User: Which surface of addiction module toxin RelE, from Candidatus Pacearchaeota, does this 93-residue minibinder cover?

Target: MEIKEAKELLEKYSKEDFEFGKLEKYLLNRIKATKEEVVEDLFSLKNLKFVEKQRVNKELRYALFYVYSKRKGRVYIITIRDRLRVITAYPLGRKTLSKYNKKRFKNLEIQ

Starting binder: SKEELAEIVFEFLEKLGEELAKSGEPVDETIEKVIDSVDFLAEKIGDVELVRRVIRKFLSLLEKAGVDPEVIEVISAELQNILFDYFDEPFFQ

Modelled complex:
């Protein structure tokens, strides 16, 4: 999925349209972030570098890959319902970050 | 052998699945152990089909055990990312 297409989709939502599930506290601890920081990432899209779109059952999901430095990134897995739902979030994997830094995105393309 | 390692990891996952089915705190630590165990397996055996099979069996076990669908959703997404990170393969092909 193209970054531009993802940004256009996400720009339709306001900060009040975001939601987390029952595991909000777990997910925030996993990425060492506040809820406000997650909303700012998702709303500003400043550090969004790559998006993977997947269909899980009847629901489209988006993996949003954020890179902040050569050694730090995050992944948000979201879906679009009435609100923008954050399904999970975790630190960007080292192998994925290495591929990004080497500009090897062949297998990161949306299928 | 890699098959023996996968069986050992799956037996550990089964115990973690039982913990998740009983519900209550601390679910967070159990989720982390699941993810770490599959990450370890993926790192060690380099065989995407075997890791995918373990993941599928484990997710099926969680569904049958009546684990909270939201917990299964979080685990499923993170396990899919392990496949992506190590093997460049989507989980749902």
């Amino acid at each position: 999925m193209e970054i531009k297409e993802a940004k256009e989709l996400l720009e339709k939502y306001s900060k009040e349209d975001f939601e987390f599930g029952k595991l909000e506290k777990y997910l925030l601890n996993r990425i060492k972030a506040t809820k406000e920081e997650v909303v700012e990432d998702l709303f500003s899209l400043k550090n969004l570098k790559f998006v993977e779109k997947q269909r899980v059952n009847k629901e489209l999901r988006y993996a949003l890959f954020y890179v902040y430095s050569k050694r730090k990134g995050r992944v948000y897995i979201i879906t679009i319902r009435d609100r923008l739902r954050v399904i999970t979030a975790y630190p960007l994997g080292r192998k994925t970050l290495s591929k990004y830094n080497k500009k090897r995105f062949k297998n990161l393309e949306i299928q | 052998s890699k098959e023996e390692l996968a069986e050992i990891v799956f037996e550990f996952l089964e115990k973690l699945g039982e913990e998740l089915a009983k519900s209550g705190e601390p679910v967070d630590e159990t989720i982390e152990k699941v993810i770490d165990s599959v990450d370890f397996l993926a790192e060690k055996i380099g065989d995407v089909e075997l890791v995918r099979r373990v993941i599928r069996k484990f997710l099926s076990l969680l569904e049958k055990a009546g684990v909270d669908p939201e917990v299964i959703e979080v685990i499923s997404a993170e396990l899919q990312n392990i496949l992506f990170d190590y093997f460049d393969e989507p989980f749902f092909q």

Reply: It covers part of the target's strands and the helices and loops beside them, where lysines and arginines surround Leu23, Tyr26, Phe65 and Tyr90. The binder's fourth helix makes most of the contacts, helped by its second. All structures and binding effects here are calculated, and only experiments could confirm them.

User: What does the swap V71A do?

Reply: Predicted affinity is essentially unchanged. Valine and alanine at this fourth-helix position both only graze target Leu23, so there seems little to lose. The starting design remains the running best.

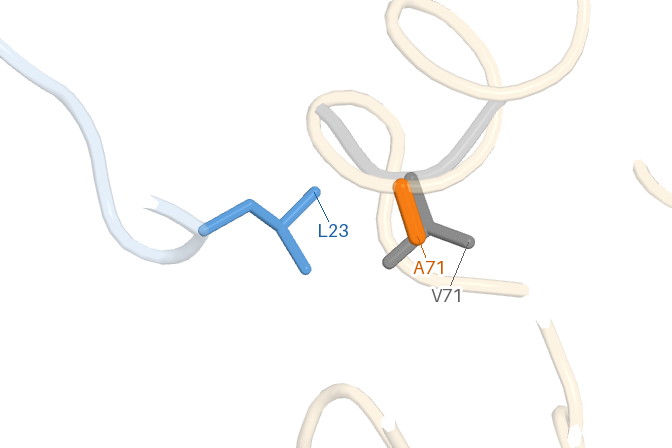
V71A beside target Leu23, with the old side chain gray, the new one orange and target residues blue. In every panel, a dashed line is a polar contact in that particular model; a bond that most other predictions lack is treated as absent in the text.

User: And D88S?

Reply: It is computed to be neutral and is not kept. In the binder's tail, Asp88 forms a salt bridge with target Lys99. Serine hydrogen-bonds to the same lysine, which may compensate.

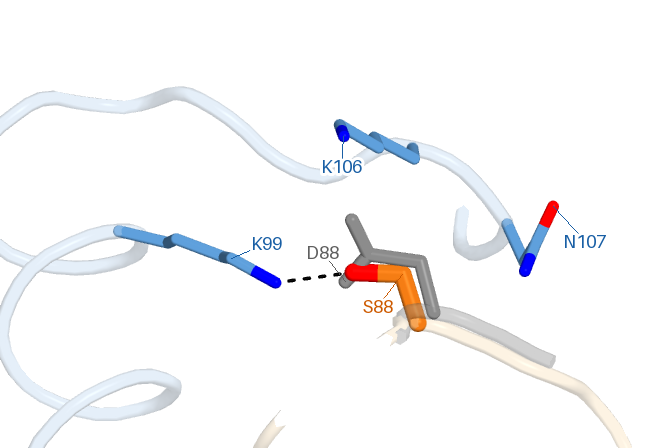
D88S with target Lys99, Lys106 and Asn107.

User: What about E32L, in the second helix?

Reply: This swap is predicted to stabilize the complex. The glutamate hardly reaches target Tyr26, whereas leucine rests against both Tyr26 and Arg30. A nonpolar side chain probably suits the aromatic ring and the arginine's hydrocarbon stem. This candidate becomes the running best.

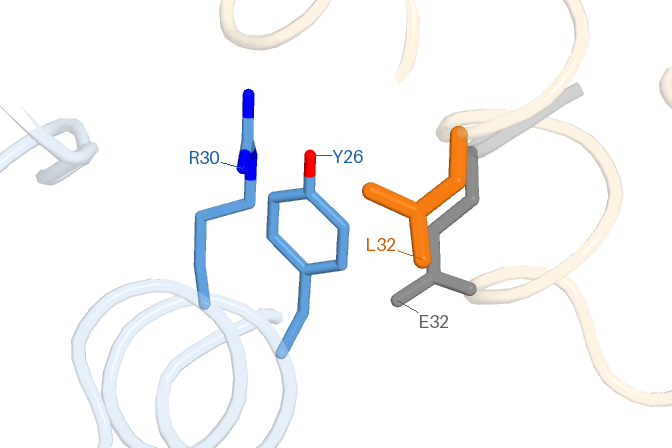
E32L with target Tyr26 and Arg30.

User: How do E73R and E78D fare together?

Reply: Predicted affinity is far lower, and both are dropped. In the fourth helix, Arg73 pairs with target Glu59, but gives up glutamate's salt bridge to target Arg61 and sits near the like charges of Arg61, Arg81 and Arg85. Binder Asp78 still pairs with target Arg30 and gains a hydrogen bond to Thr88, but loses Tyr26 and Tyr90. Repulsion and shorter reach could both contribute.

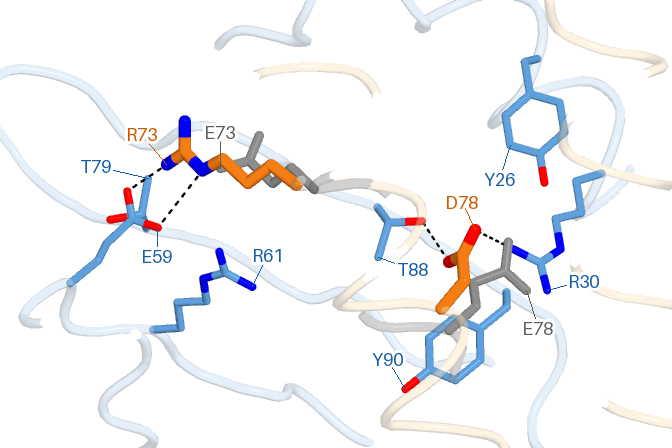
E73R and E78D with target Tyr26, Arg30, Glu59, Arg61, Thr88 and Tyr90.

User: What happens with E78R?

Reply: It is expected to reduce affinity sharply and is discarded. Binder Glu78 forms a salt bridge with target Arg30, hydrogen-bonds to Tyr26 and lies against Tyr90. The arginine candidate cannot be placed reliably, so its contacts are unknown, though a positive charge facing Arg30 is a plausible cause.

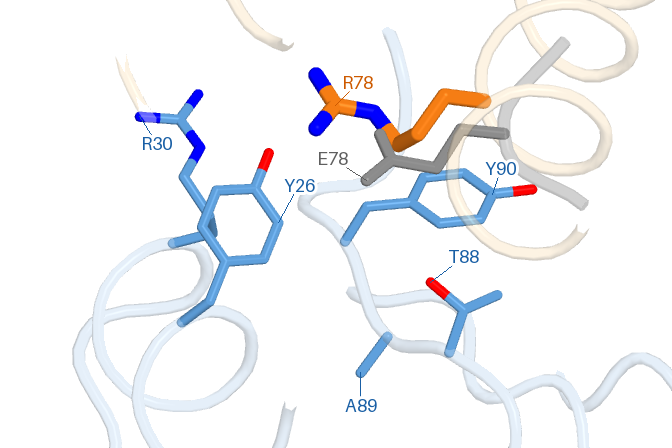
E78R with target Tyr26, Arg30, Thr88, Ala89 and Tyr90.

User: And E70D with V71F?

Reply: The pair is computed to be unfavorable and is not kept. Binder Glu70 hydrogen-bonds to the backbone of target Lys22 and pairs with Arg85; aspartate trades those links for a salt bridge to Lys22. Binder Phe71 makes fuller contact with target Leu23. The shortened acid may be responsible, but the swaps are not separated.

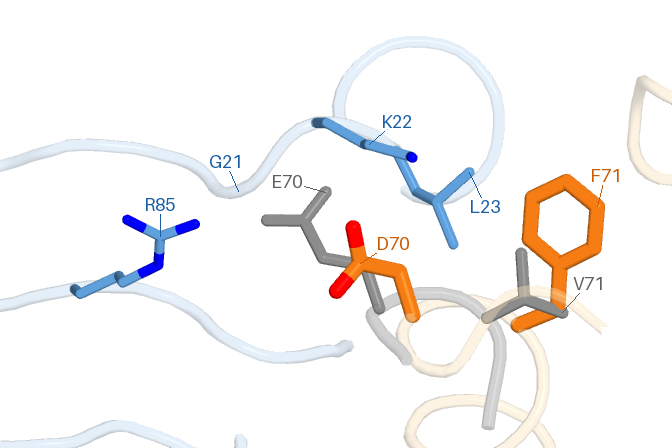
E70D and V71F with target Gly21, Lys22, Leu23 and Arg85.

User: What do D39Y and Q93Y do?

Reply: Predicted affinity stays about level, so the running best stands. In the second helix, Tyr39 brushes target Gly93 where aspartate has no lasting contact. At the binder's tip, Tyr93 loses glutamine's faint touch on target Arg55. Neither ring finds much surface to cover.

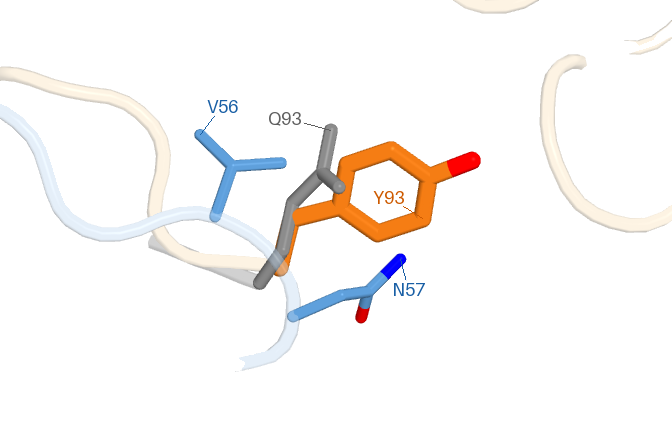
Q93Y with target Val56 and Asn57.

User: What about E70Q alone?

Reply: It is predicted to destabilize the complex, so Glu70 stays. Glutamine preserves the packing and backbone hydrogen bond with target Lys22 but loses the salt bridge to Arg85. Since the two side chains are nearly the same size, the negative charge appears to matter.

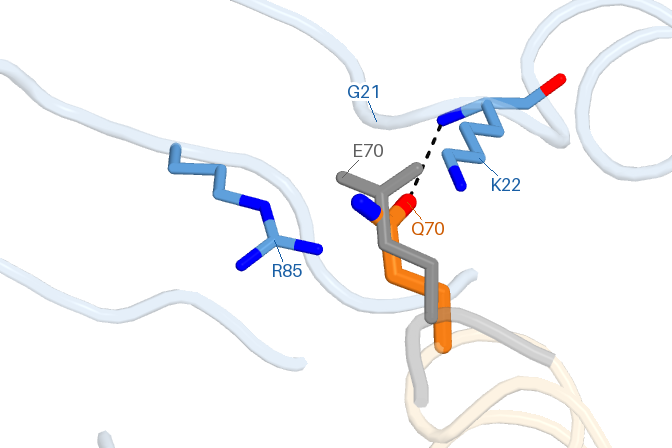
E70Q with target Gly21, Lys22 and Arg85.

User: How does V74W with D85S turn out?

Reply: This candidate is computed to be strongly unfavorable and is set aside. Binder Val74 nestles among target Leu23, Tyr26 and Thr88, while binder Asp85 hydrogen-bonds to target Thr96 and the backbone of Lys95 and Thr96. No dependable arrangement emerges after the swaps. Tryptophan may be too bulky, or serine may fail to replace those bonds.

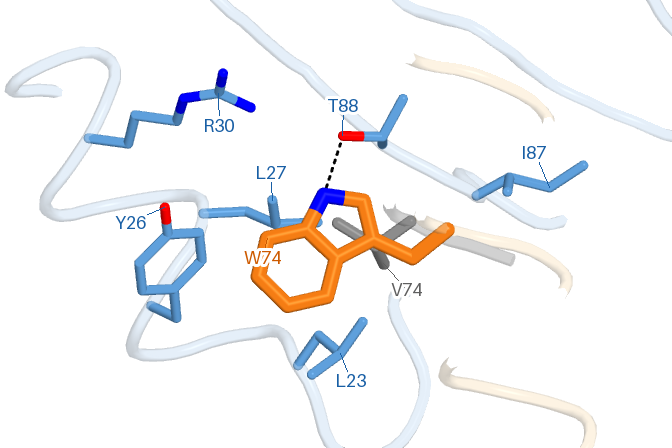
V74W with target Leu23, Tyr26, Leu27, Arg30, Ile87 and Thr88.

User: And F84A?

Reply: It is expected to leave affinity much the same, and Phe84 stays. The ring lies against target Phe65 and Thr96, while alanine only skims Thr96 and Lys99. Binder Phe91 and Phe92 pick up contacts with target Thr96 and Glu52, respectively, perhaps offsetting the loss.

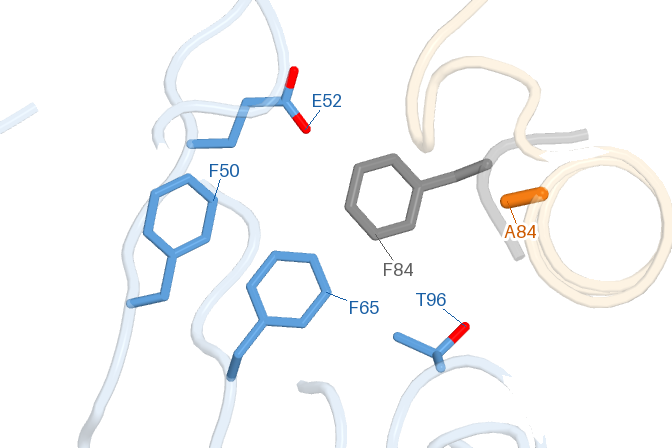
F84A with target Phe50, Glu52, Phe65 and Thr96.

User: What comes of I31V plus V74N?

Reply: Predicted affinity is much lower, and neither is kept. Binder Val31 touches target Tyr26 as isoleucine does. Binder Asn74 retains target Leu23 and hydrogen-bonds to Thr88, but leaves Tyr26, which also loses its packing with binder Leu32 and its hydrogen bond with binder Glu78. A looser hold on that ring may explain the drop, with either swap contributing.

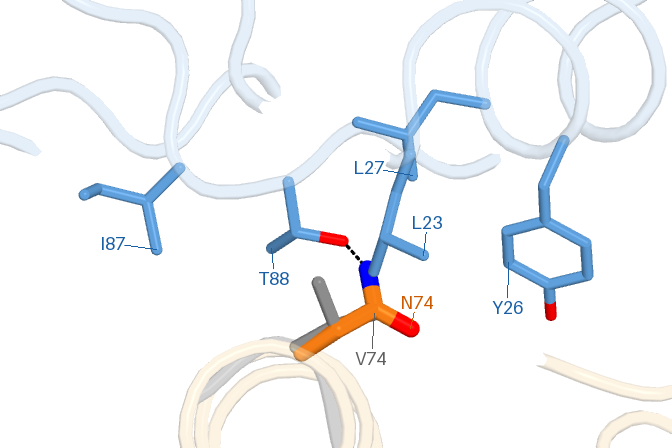
V74N with target Leu23, Tyr26, Leu27, Ile87 and Thr88.

User: And E43T with Y86F?

Reply: Together they are computed to be neutral and are not carried forward. Binder position 43 stays clear of the target, and either ring at 86 leans on target Lys95, suggesting that the hydroxyl is dispensable.

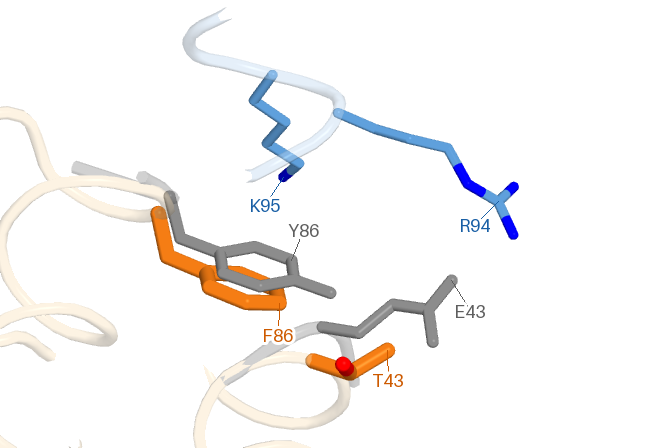
Y86F and E43T with target Arg94 and Lys95.

User: What about E43D with D88G?

Reply: Predicted affinity hardly moves, leaving the running best in place. Binder position 43 again has no lasting contact. Gly88 gives up the salt bridge to target Lys99, so that pairing alone seems to add little.

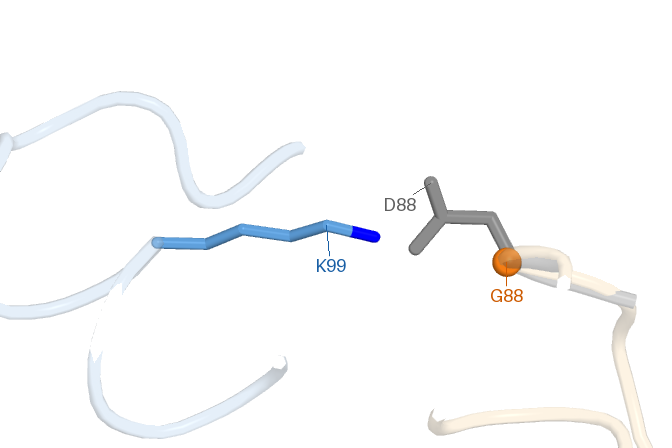
D88G with target Lys99.

User: What does E78D do by itself?

Reply: It is expected to reduce affinity and is dropped. Aspartate keeps the salt bridge to target Arg30 and hydrogen-bonds to Thr88, but loses Tyr26 and Tyr90. Binder Val74 also slips off target Tyr26 and Thr88. Reach apparently matters as well as charge. The loss is smaller than when E73R accompanies it, implying that Arg73 adds its own penalty.

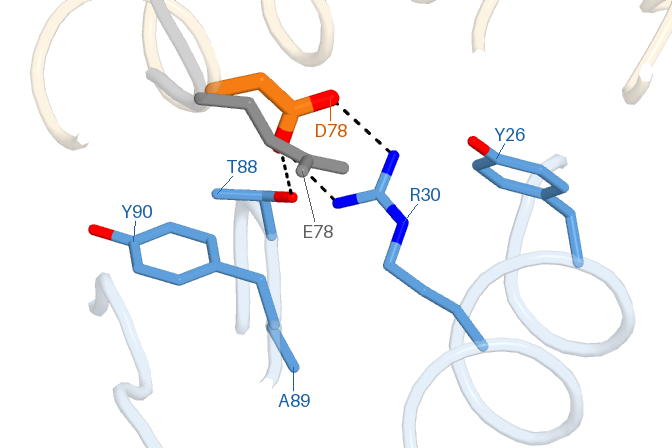
E78D with target Tyr26, Arg30, Thr88, Ala89 and Tyr90.

User: How about G17A and N81G?

Reply: The combination is computed to be favorable and becomes the running best. Position 17, in the binder's first helix, has no stable target contact either way, and Gly81 only grazes target Tyr90, against which asparagine packs. These contacts do not explain the gain. Alanine might steady its helix, or glycine might relieve crowding, but neither swap is isolated.

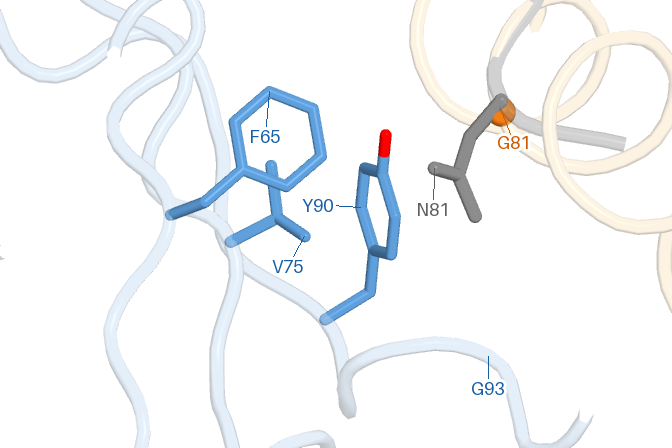
N81G with target Phe65, Val75, Tyr90 and Gly93.

User: What happens with V74T and F84Y?

Reply: No real change in affinity is predicted, and neither is adopted. Binder Thr74, shaped much like valine, keeps target Leu23 and Tyr26 and trades Thr88 packing for a hydrogen bond to the Ile87 backbone. Binder Tyr84 keeps target Phe65, leaves Thr96 and Leu108, and hydrogen-bonds to Glu52. Some polarity at 74 seems tolerable when the shape is preserved.

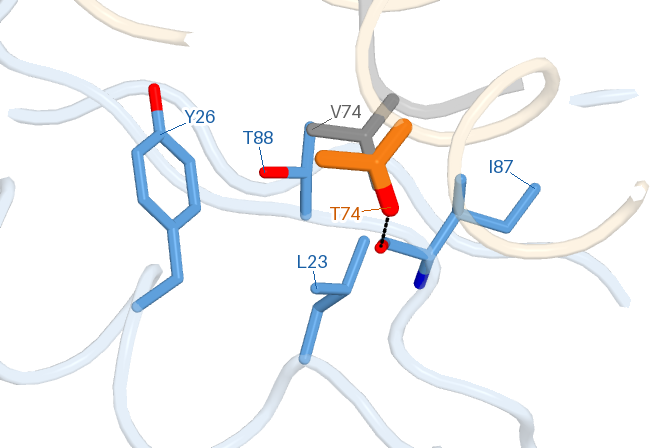
V74T with target Leu23, Tyr26, Ile87 and Thr88.

User: And D88E with F91L?

Reply: This pair is expected to enhance affinity, making it the running best. Binder Glu88 keeps the salt bridge to target Lys99, lies against Phe105 and Lys106, and hydrogen-bonds to the Lys106 backbone, replacing a backbone bond to Asn107. Binder Leu91 loses phenylalanine's contact with target Gln54, which binder Gln80 now touches. Target Arg61 exchanges its salt bridge with binder Glu73 for a hydrogen bond with binder Ser76. Glutamate's longer reach is a plausible cause, although the gain belongs to the pair.

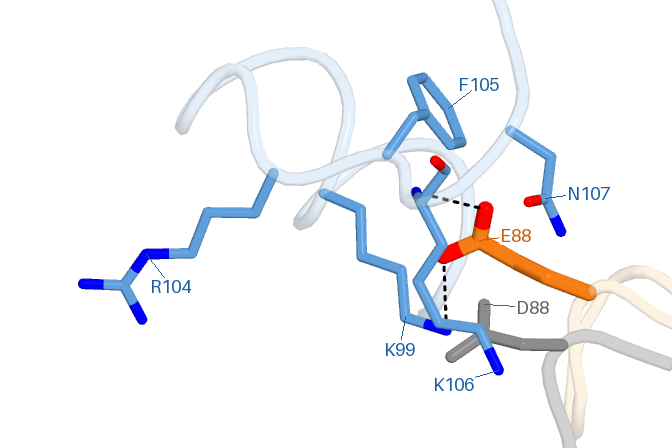
D88E with target Lys99, Arg104, Phe105, Lys106 and Asn107.

User: What do P90N and F92D do?

Reply: They are computed to make little difference and are not kept. Binder position 90 has no persistent contact either way, and Asp92 loses phenylalanine's packing on target Val56. This part of the tail appears to contribute little.

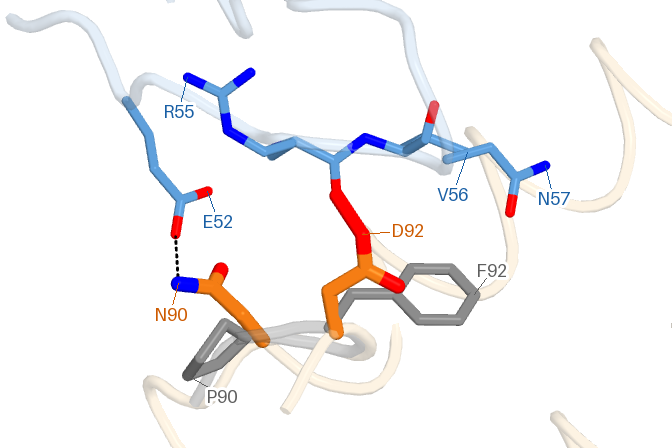
F92D and P90N with target Glu52, Arg55, Val56 and Asn57.

User: And E70Y with E78D?

Reply: Predicted affinity is lower, so both are dropped. Binder Tyr70 rests against target Lys22 and Arg85 without glutamate's salt bridge or backbone hydrogen bond. Binder Asp78 holds target Arg30 and Thr88 but loses Tyr26 and Tyr90, and binder Leu32 parts from target Tyr26 and Arg30. Both swaps echo earlier losses at these positions.

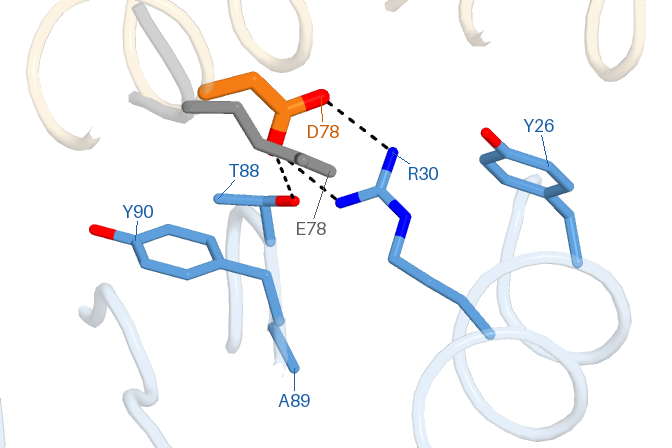
E78D with target Tyr26, Arg30, Thr88, Ala89 and Tyr90.

User: Which design is best overall, and what does this target want from a binder?

Reply: The best carries E32L, G17A, N81G, D88E and F91L. Its predicted affinity is far higher than the starting design's, and its interface is modelled with confidence.

Final binder: SKEELAEIVFEFLEKLAEELAKSGEPVDETILKVIDSVDFLAEKIGDVELVRRVIRKFLSLLEKAGVDPEVIEVISAELQGILFDYFEEPLFQ

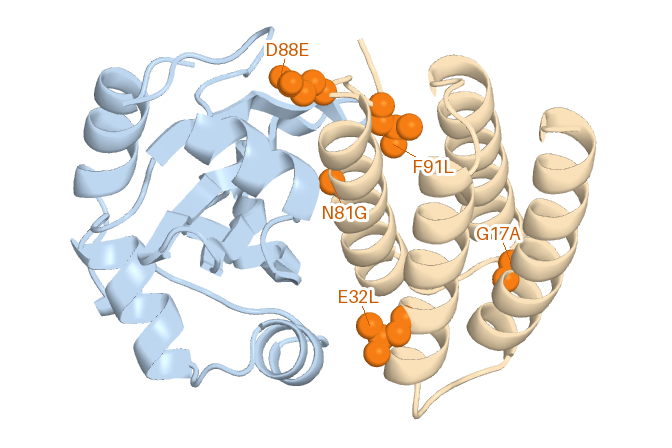
The whole final complex, with the target pale blue, the binder pale orange and side chains that differ from the start as orange spheres.

The predictions favor an acidic helix with glutamates at binder positions 70 and 78. Glu70 spans target Lys22 and Arg85, while Glu78 reaches target Arg30, Tyr26 and Tyr90. They also favor close packing around target Tyr26, supplied by leucine at binder position 32 and a compact, branched residue such as valine at 74.

At the other end, binder Asp85 hydrogen-bonds to target Lys95 and Thr96, though its own contribution is not isolated. Binder Glu88 is favored together with Leu91, as is Gly81 with Ala17. Binder positions 84, 86, 90, 92 and 93 tolerate the swaps tried.

The predictions argue against shortening or reversing the acid at 78 and against removing the charge at 70. On evidence from paired swaps only, they also discourage aspartate at 70, tryptophan or asparagine at 74, and arginine at 73, where it faces the target's own arginines.